User: The target is S-adenosylmethionine decarboxylase proenzyme from Thermoplasmatales: MEVGVGIHIIADFYGVDSELIATTERMYPIIEGAVEYGRLTKISSDYYQFRPKGASGIVLLAESHLSFHTWPEYGLVTLDIYTCGDPKTADDAFAYLVDKLRPTSISTRKIVRGDMIEEAGENQIEEAALH

The starting binder is a nanobody, numbered sequentially along its chain: EVQLVESGGGLVQPGRSLTLSCAASGFTSDDAFAGWYRQAPGKQRELVAAIVYGPIIYADSVKGRFTISRDNAKNSIYLQMNSLRPEDTALYYCAKLGIVGQTATQIDNEQYWGQGTQVTVSS

Structure prediction before any mutation:
């Protein structure tokens, strides 16, 4: 098991309905719903409506954040979920987003953040730090 | 080389059942996504059911009638379809995330598709 200070899911959702992702009005309940379904602890959120279409947003979480950008002209949503808490919370939020956005194709990257502890065999790193 | 091969489609009467199977090969580890999509003529492909990191999701139109499952030993994904309706008629695709890059702290995935298996529900 990898050790770090958080899990960062970065994802691209393709083939998403362009009307669905065109406005903050449509994206707001989906993004807030993902936070609630994942049991993430929301501090605040902010959304921005682009002209003529497109939305961006970020939800500040006690444990990190969830952010997104939409590209209605490509049927594309780019998003990331970072949590220092239980990794299952990010996984659940991701599943909610798949359910609501219904992409026809997905690519993802999962990254361990603050991975210094597990770098190159932990004993060697710990020993070097003592000097 | 990754491959997904669907089977189990066919012509059935309304109210009957079918089980779809998807054999996966060339995948190196458990994935964040394994699921079923369907595409009816003239419509966009839609998600039917998926296992996403653990949680199982269903389209509203199939909840209570369809069940997704997987058998890790056979590297297979199944869709049990009960109480079939004419509106379930579609080409059904298996989809799975596969690793395209990996380091000690990072895993990159892209979605792969099968060729599809036809399900036709008609009197």
């Amino acid at each position: 098991m990898e050790v770090g200070v958080g899990i960062h899911i970065i994802a691209d959702f393709y083939g998403v309905d362009s009307e669905l992702i065109a406005t903050t009005e449509r994206m707001y309940p989906i993004i807030e719903g993902a936070v609630e379904y994942g049991r993430l602890t929301k501090i605040s959120s902010d959304y921005y409506q682009f002209r003529p279409k497109g939305a961006s947003g970020i939800v500040l979480l006690a444990e990190s954040h969830l952010s997104f950008h939409t590209w209605p002209e490509y049927g594309l949503v780019t998003l990331d979920i970072y949590t220092c808490g239980d990794p299952k919370t990010a996984d659940d939020a991701f599943a909610y987003l798949v359910d609501k956005l219904r992409p026809t194709s997905i690519s993802t990257r999962k990254i361990v953040r603050g991975d210094m502890i597990e770098e190159a065999g932990e004993n060697q790193i710990e020993e070097a730090a003592l000097h | 080389e990754v491959q997904l091969v669907e089977s189990g489609g066919g012509l059935v009467q309304p109210g009957r059942s079918l089980t779809l199977s998807c054999a996966a090969s060339g995948f190196t580890s458990d994935d964040a996504f394994a699921g079923w999509y369907r595409q009816a003529p003239g419509k966009q492909r839609e998600l039917v059911a998926a296992i996403v990191y653990g949680p199982i999701i269903y389209a509203d139109s199939v909840k209570g009638r369809f069940t997704i499952s997987r058998d890790n030993a056979k590297n297979s994904i199944y869709l049990q379809m009960n109480s079939l309706r004419p509106e379930d008629t579609a080409l059904y695709y298996c989809a799975k995330l596969g690793i395209v890059g990996q380091t000690a702290t990072q895993i990159d995935n892209e979605q792969y598709w099968g060729q599809g298996t036809q399900v036709t529900v008609s009197s």

Every structure here is modelled, and every effect on binding is predicted rather than measured.

After Leu97 to Gln in CDR3, does the binder hold the target more or less avidly?

Advisor: Less avidly, the prediction suggests. Leu97 rests against the target's Ile106. Gln gives up that hydrophobic contact, touches target Thr108 and hydrogen-bonds to the backbone of both residues. Elsewhere, binder Tyr37 and Thr105 lose their bonds to target Pro103 and Val112, so the new polar contacts apparently do not repay the losses.

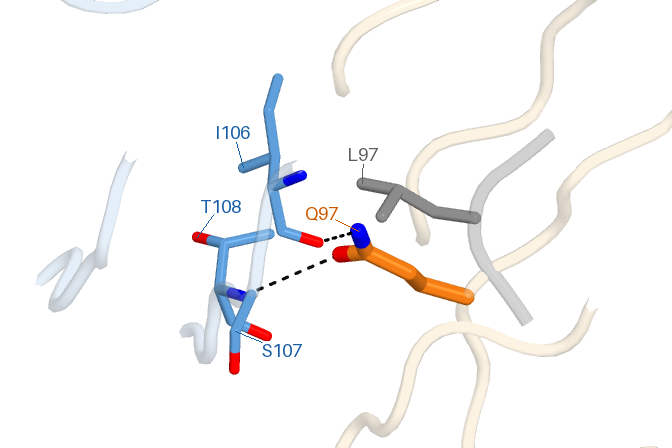
Leu97 to Gln, with the old side chain gray, the new one orange and target Ile106, Ser107 and Thr108 blue. These views use one predicted model apiece and draw its polar contacts as dashes; only those that persist from model to model count as bonds in the text.

User: Is Tyr53 to Ser, in CDR2, harmful or helpful to the complex?

Advisor: Very harmful, as modelled. The ring lies against target Ile9, Asp91, Phe94 and Lys110, and Ser is probably too small to cover that patch. The mutant has no reliable bound pose, so its contacts are unknown.

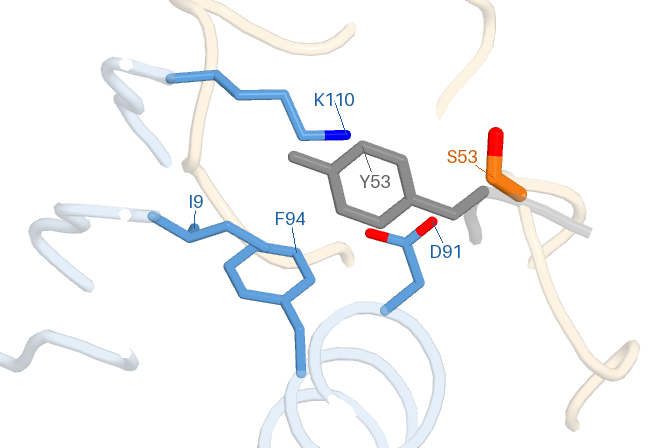
Tyr53 to Ser, overlaid on the earlier pose beside target Ile9, Asp91, Phe94 and Lys110.

User: Would the Tyr53 to Asn mutant bind more weakly than the running best, or more strongly?

Advisor: Far more weakly, by prediction, again without a dependable pose. Asn can hydrogen-bond but has no aromatic face for target Phe94, which suggests that polarity cannot replace the ring.

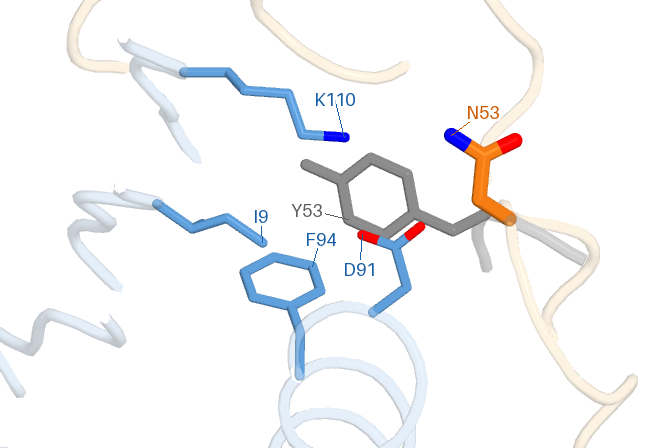
Tyr53 to Asn, overlaid on the earlier pose beside target Ile9, Asp91, Phe94 and Lys110.

User: Does Thr105 to Glu, in CDR3, give the target a stronger partner?

Advisor: No, a roughly equivalent one in the model. Thr105 pairs backbones with target Val112 and hydrogen-bonds to Asp115, whereas Glu makes no lasting contact. Neighbouring CDR3 contacts also go, but new ones, including binder Tyr53 with target Thr108, may compensate. Thr stays.

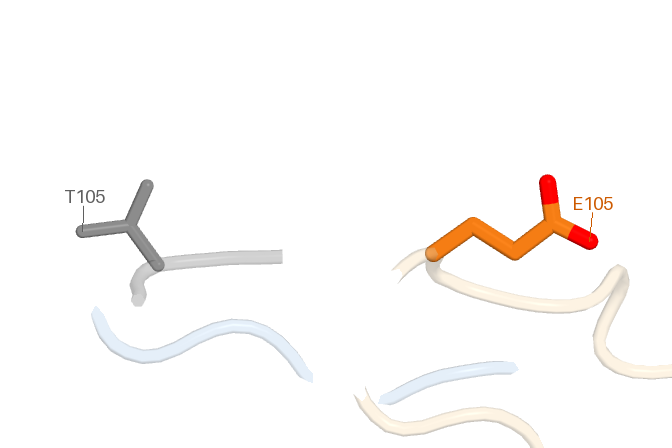
Thr105 to Glu, with the old binder overlaid on the new pose.

User: Does Phe33 to Leu, in CDR1, reduce affinity?

Advisor: Yes, predicted affinity falls sharply. Phe33 sits against target Ile106, and with Leu the binder cannot be placed with confidence. Both residues are hydrophobic, so the ring's shape or reach probably matters.

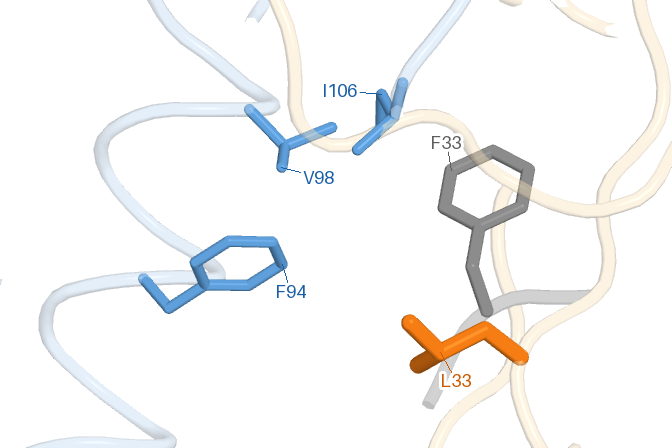
Phe33 to Leu, overlaid on the earlier pose beside target Phe94, Val98 and Ile106.

User: After Glu110 to Ile in CDR3, is binding more or less avid?

Advisor: Much less avid, the modelling suggests. Glu110 only grazes target Ile106 and Ser107, yet the mutant finds no convincing pose. The contacts do not explain this result.

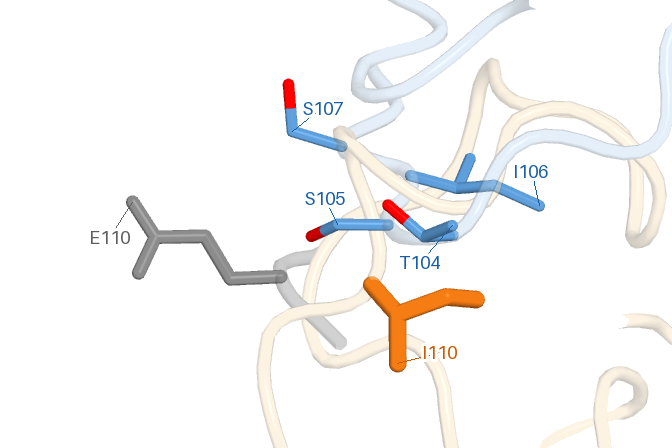
Glu110 to Ile, overlaid on the earlier pose beside target Thr104 through Ser107.

User: Does Asn109 to Thr, also in CDR3, harm or help the complex?

Advisor: It is predicted to harm it badly. Asn109 pairs its backbone with that of Thr108 in a target strand. Thr could in principle make the same bond, but there is no trustworthy pose to show what changes.

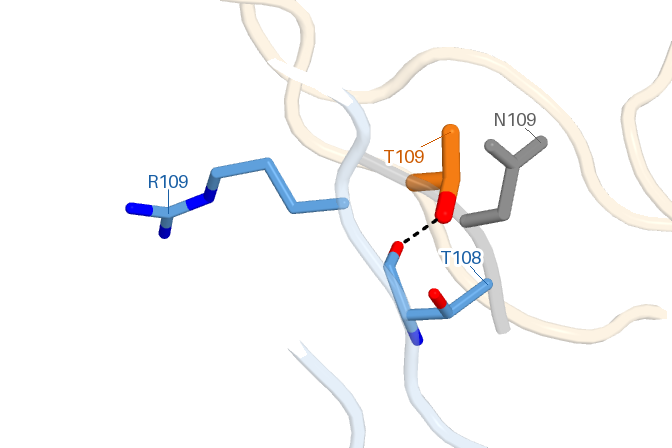
Asn109 to Thr beside target Thr108 and Arg109.

User: Would Tyr53 to Arg make binding weaker or stronger?

Advisor: Far weaker, according to the prediction. Arg might in principle pair with target Asp91, but no credible pose emerges. A flexible, charged chain may replace the ring poorly against target Phe94, and target Lys110 could repel it.

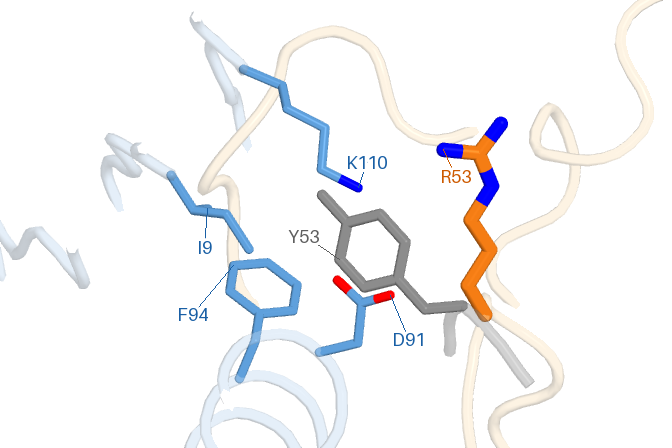
Tyr53 to Arg, overlaid on the earlier pose beside target Ile9, Asp91, Phe94 and Lys110.

User: Does Asn109 to Tyr make a stronger partner than the running best?

Advisor: Yes, a stronger one, as computed. Tyr keeps the backbone bond to target Thr108 and adds packing against Thr108 and Arg109, plausibly reinforcing the strand pairing. Binder Tyr53 also gains a hydrogen bond to target Lys110, although binder Leu97, Gln106 and Asp108 lose some packing. This mutant replaces the start as the running best.

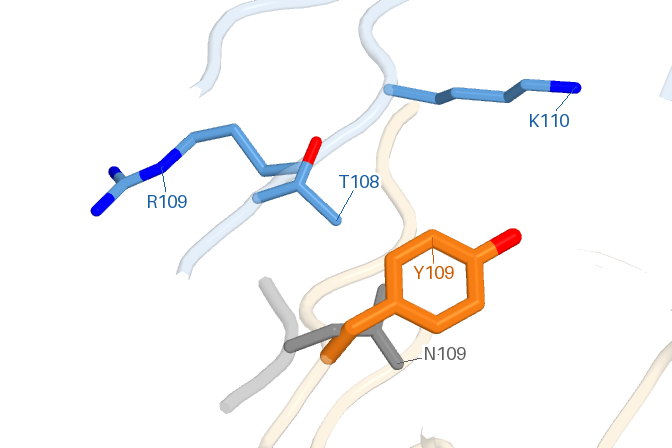
Asn109 to Tyr beside target Thr108, Arg109 and Lys110.

User: Does Ile57 to Arg, in CDR2, lower affinity?

Advisor: Yes, it greatly lowers the expected affinity. Ile57 lies on Val98 and Asp99 of a target helix. Arg forms a salt bridge with Asp99 and a hydrogen bond to target Tyr37, but leaves Val98. Binder Pro55 also loses its packing, and binder Tyr58 its backbone bond to target Arg102. Fitting in the long side chain seems to cost more than the charge pair returns.

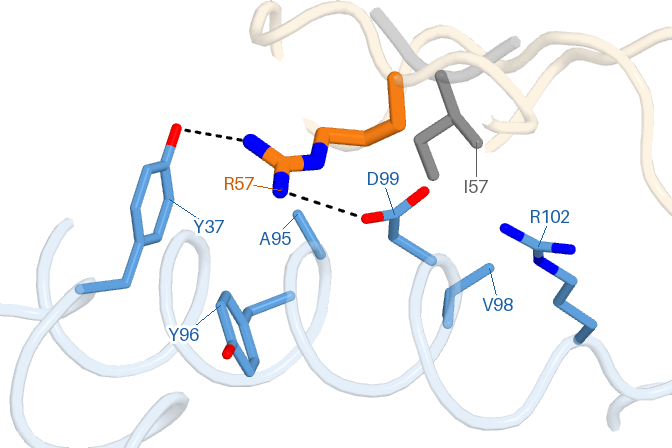
Ile57 to Arg near target Tyr37, Val98, Asp99 and Arg102.

User: After Ile57 to Thr, does the binder bind more or less avidly?

Advisor: More avidly, the model suggests. Thr also leaves target Val98, but stays against Asp99 and hydrogen-bonds to both Asp99 and Arg102. Binder Phe33 now reaches Val98, and binder Leu47 takes over from Tyr58 in bonding to Arg102. Thr is branched like Ile, and its hydroxyl probably suits these charged neighbours. It joins Tyr109 in the running best.

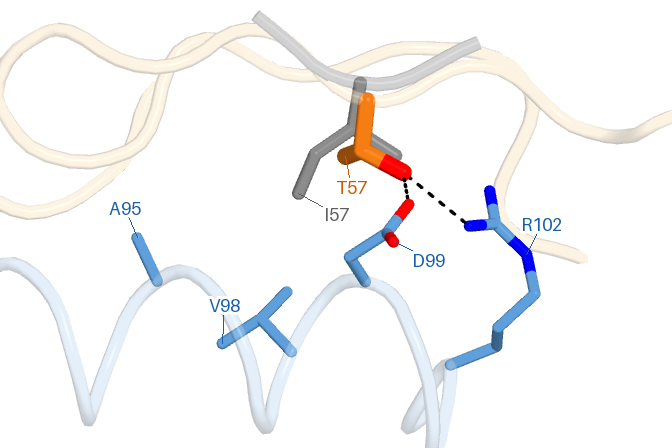
Ile57 to Thr beside target Ala95, Val98, Asp99 and Arg102.

User: Is Leu97 to Tyr harmful or helpful?

Advisor: Very harmful, by prediction. Leu97 now only brushes target Ile106 and Thr108, while Tyr presses against both and hydrogen-bonds to Thr108. However, binder Phe33 loses target Val98, and binder Tyr109 loses target Arg109. As with Gln, a new polar contact here appears to come at the expense of the fit elsewhere.

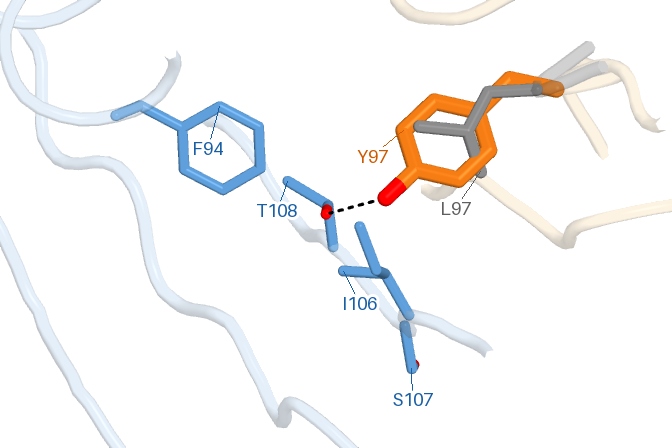
Leu97 to Tyr near target Phe94, Ile106, Ser107 and Thr108.

User: Would the Tyr53 to Ala mutant be weaker or stronger than the running best?

Advisor: Weaker, as modelled. Ala still touches target Asp91 but loses the packing against Phe94 and the hydrogen bond to Lys110. The drop is milder than for the other substitutions here, perhaps because binder Tyr109 and Thr57 now support the complex, so it does not show that Ala is a better replacement.

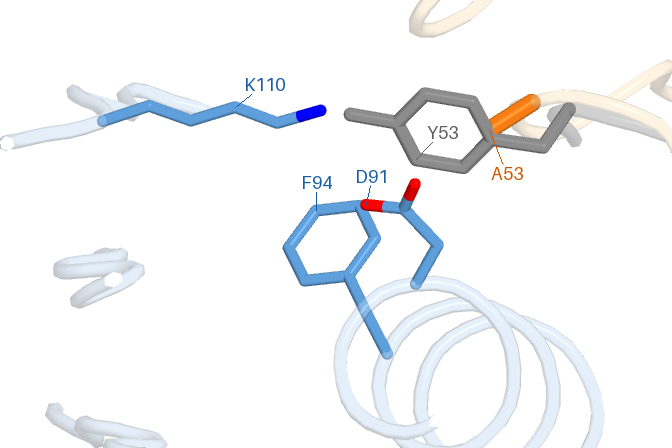
Tyr53 to Ala beside target Asp91, Phe94 and Lys110.

User: Does Tyr58 to Trp, in CDR2, give the target a stronger partner?

Advisor: No, a far weaker one is predicted. Tyr58 hardly reaches target Arg102, whereas Trp settles against target Ala95 and Asp99. Binder Pro55 loses Ala95, Thr57 loses its bond to Asp99, and Tyr53 loses its bond to target Lys110. The larger ring probably displaces more useful contacts.

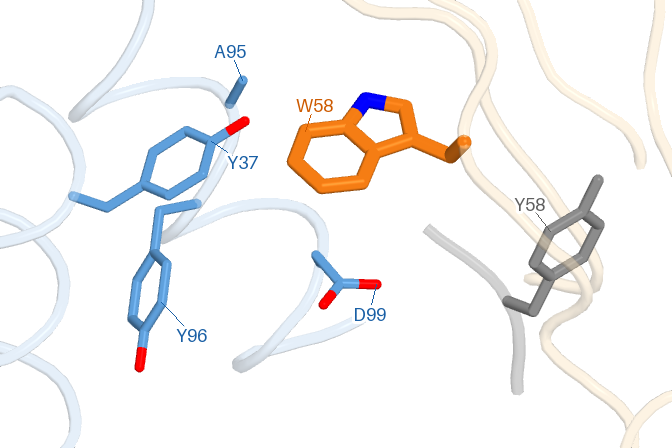
Tyr58 to Trp, with the old binder overlaid on the new pose, near target Tyr37, Ala95, Tyr96 and Asp99.

User: Does Tyr58 to Ser reduce affinity?

Advisor: No, computed affinity stays about the same. Ser just skims target Asp99 and Arg102, and the other contacts hold, so this ring seems to contribute little. The running best keeps Tyr58.

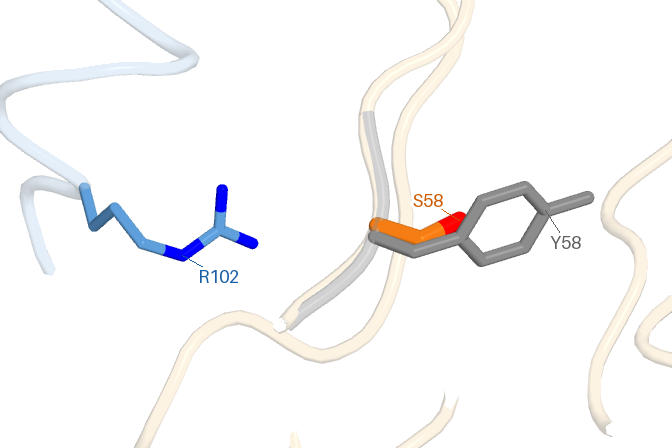
Tyr58 to Ser beside target Arg102.

User: After Tyr109 to His, is the target held more or less avidly?

Advisor: Much less avidly in the prediction, which yields no reliable pose. The smaller, more polar ring may fail to reproduce Tyr's packing over target Thr108 and Arg109. That is only a partial explanation, since the original Asn supports a pose without such packing.

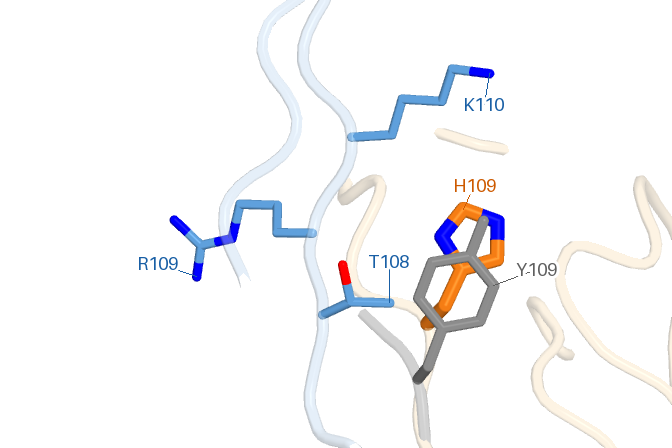
Tyr109 to His beside target Thr108, Arg109 and Lys110.

User: Is Pro55 to Lys, in CDR2, harmful or helpful?

Advisor: Helpful, according to the model. Pro55 touches target Tyr37 and Ala95, while Lys keeps only Ala95, and a backbone bond between binder Ala104 and target Glu2 disappears. These contacts do not account for the gain. Lys may relax the loop or complement nearby target Asp92, though no salt bridge appears. The substitution is carried forward.

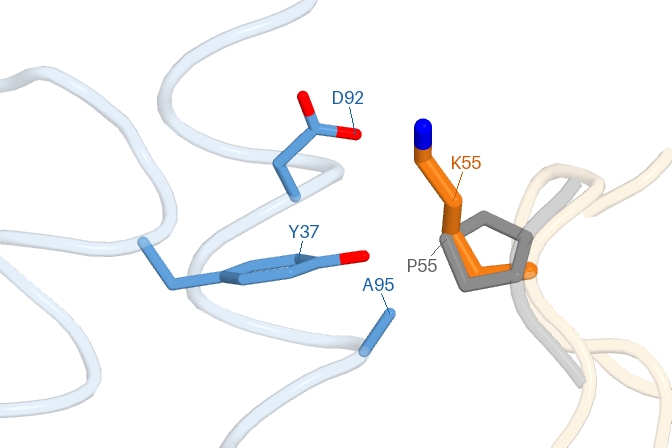
Pro55 to Lys beside target Tyr37, Asp92 and Ala95.

User: Would the Phe33 to Val mutant bind more weakly or more strongly?

Advisor: More weakly, as predicted. Val still meets target Ile106, but binder Tyr37 and Tyr53 lose their hydrogen bonds to target Pro103 and Lys110, even as the bond from binder Ala104 to target Glu2 returns. Together with the Leu mutant, this suggests that Phe helps seat the surrounding interface, and it stays.

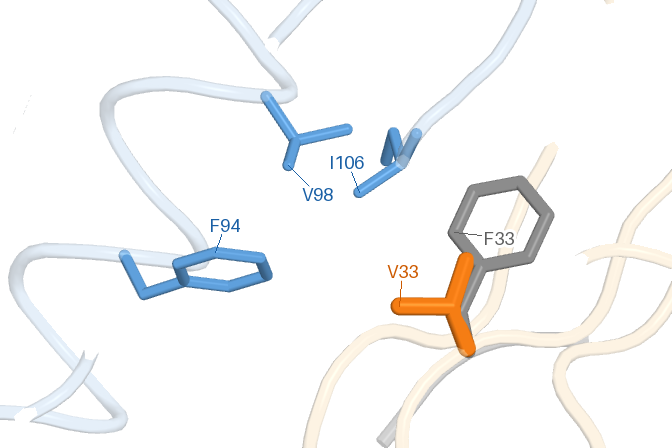
Phe33 to Val beside target Phe94, Val98 and Ile106.

User: Which design is best overall?

Advisor: The one combining Asn109 to Tyr, Ile57 to Thr and Pro55 to Lys. Its interface is modelled with confidence, and it is predicted to bind far better than the start: EVQLVESGGGLVQPGRSLTLSCAASGFTSDDAFAGWYRQAPGKQRELVAAIVYGKITYADSVKGRFTISRDNAKNSIYLQMNSLRPEDTALYYCAKLGIVGQTATQIDYEQYWGQGTQVTVSS

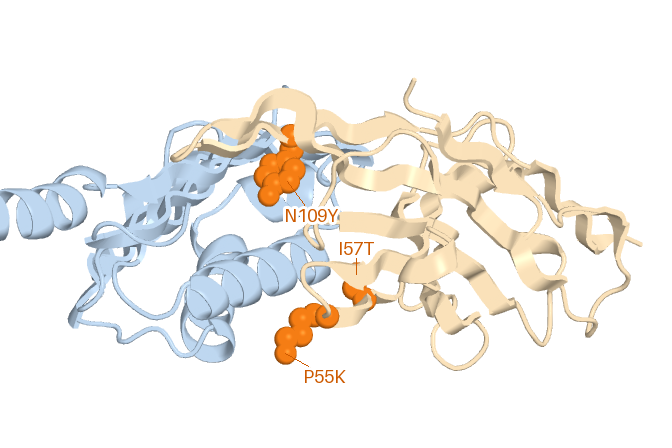
The whole final complex, with the target pale blue, the binder pale orange and binder Lys55, Thr57 and Tyr109 as orange spheres.

User: What does this target want from a binder?

Advisor: The predictions favor a CDR3 that runs along the target strand from Ile106 to Val112, held by backbone hydrogen bonds from binder Thr105, Ile107 and Tyr109. Tyr is the preferred side chain tried at 109, covering target Thr108 and Arg109, while binder Asp108 forms a salt bridge with that arginine.

They also favor aromatic rings at two other binder positions: Phe33 against target Ile106, and Tyr53 against target Asp91 and Phe94 with a bond to Lys110. Along the target helix, they prefer a small hydroxyl-bearing Thr at binder position 57, facing target Asp99 and Arg102, and Lys over Pro at 55. The binder tolerates Ser at 58 and Glu at 105.

They argue against removing the binder's rings at 33 and 53, placing Thr or His at 109, or replacing Glu110 with Ile despite its slight contact. Arg57, Trp58, and Gln or Tyr at 97 are also best avoided: each makes new contacts of its own while established ones are lost, and predicted binding falls.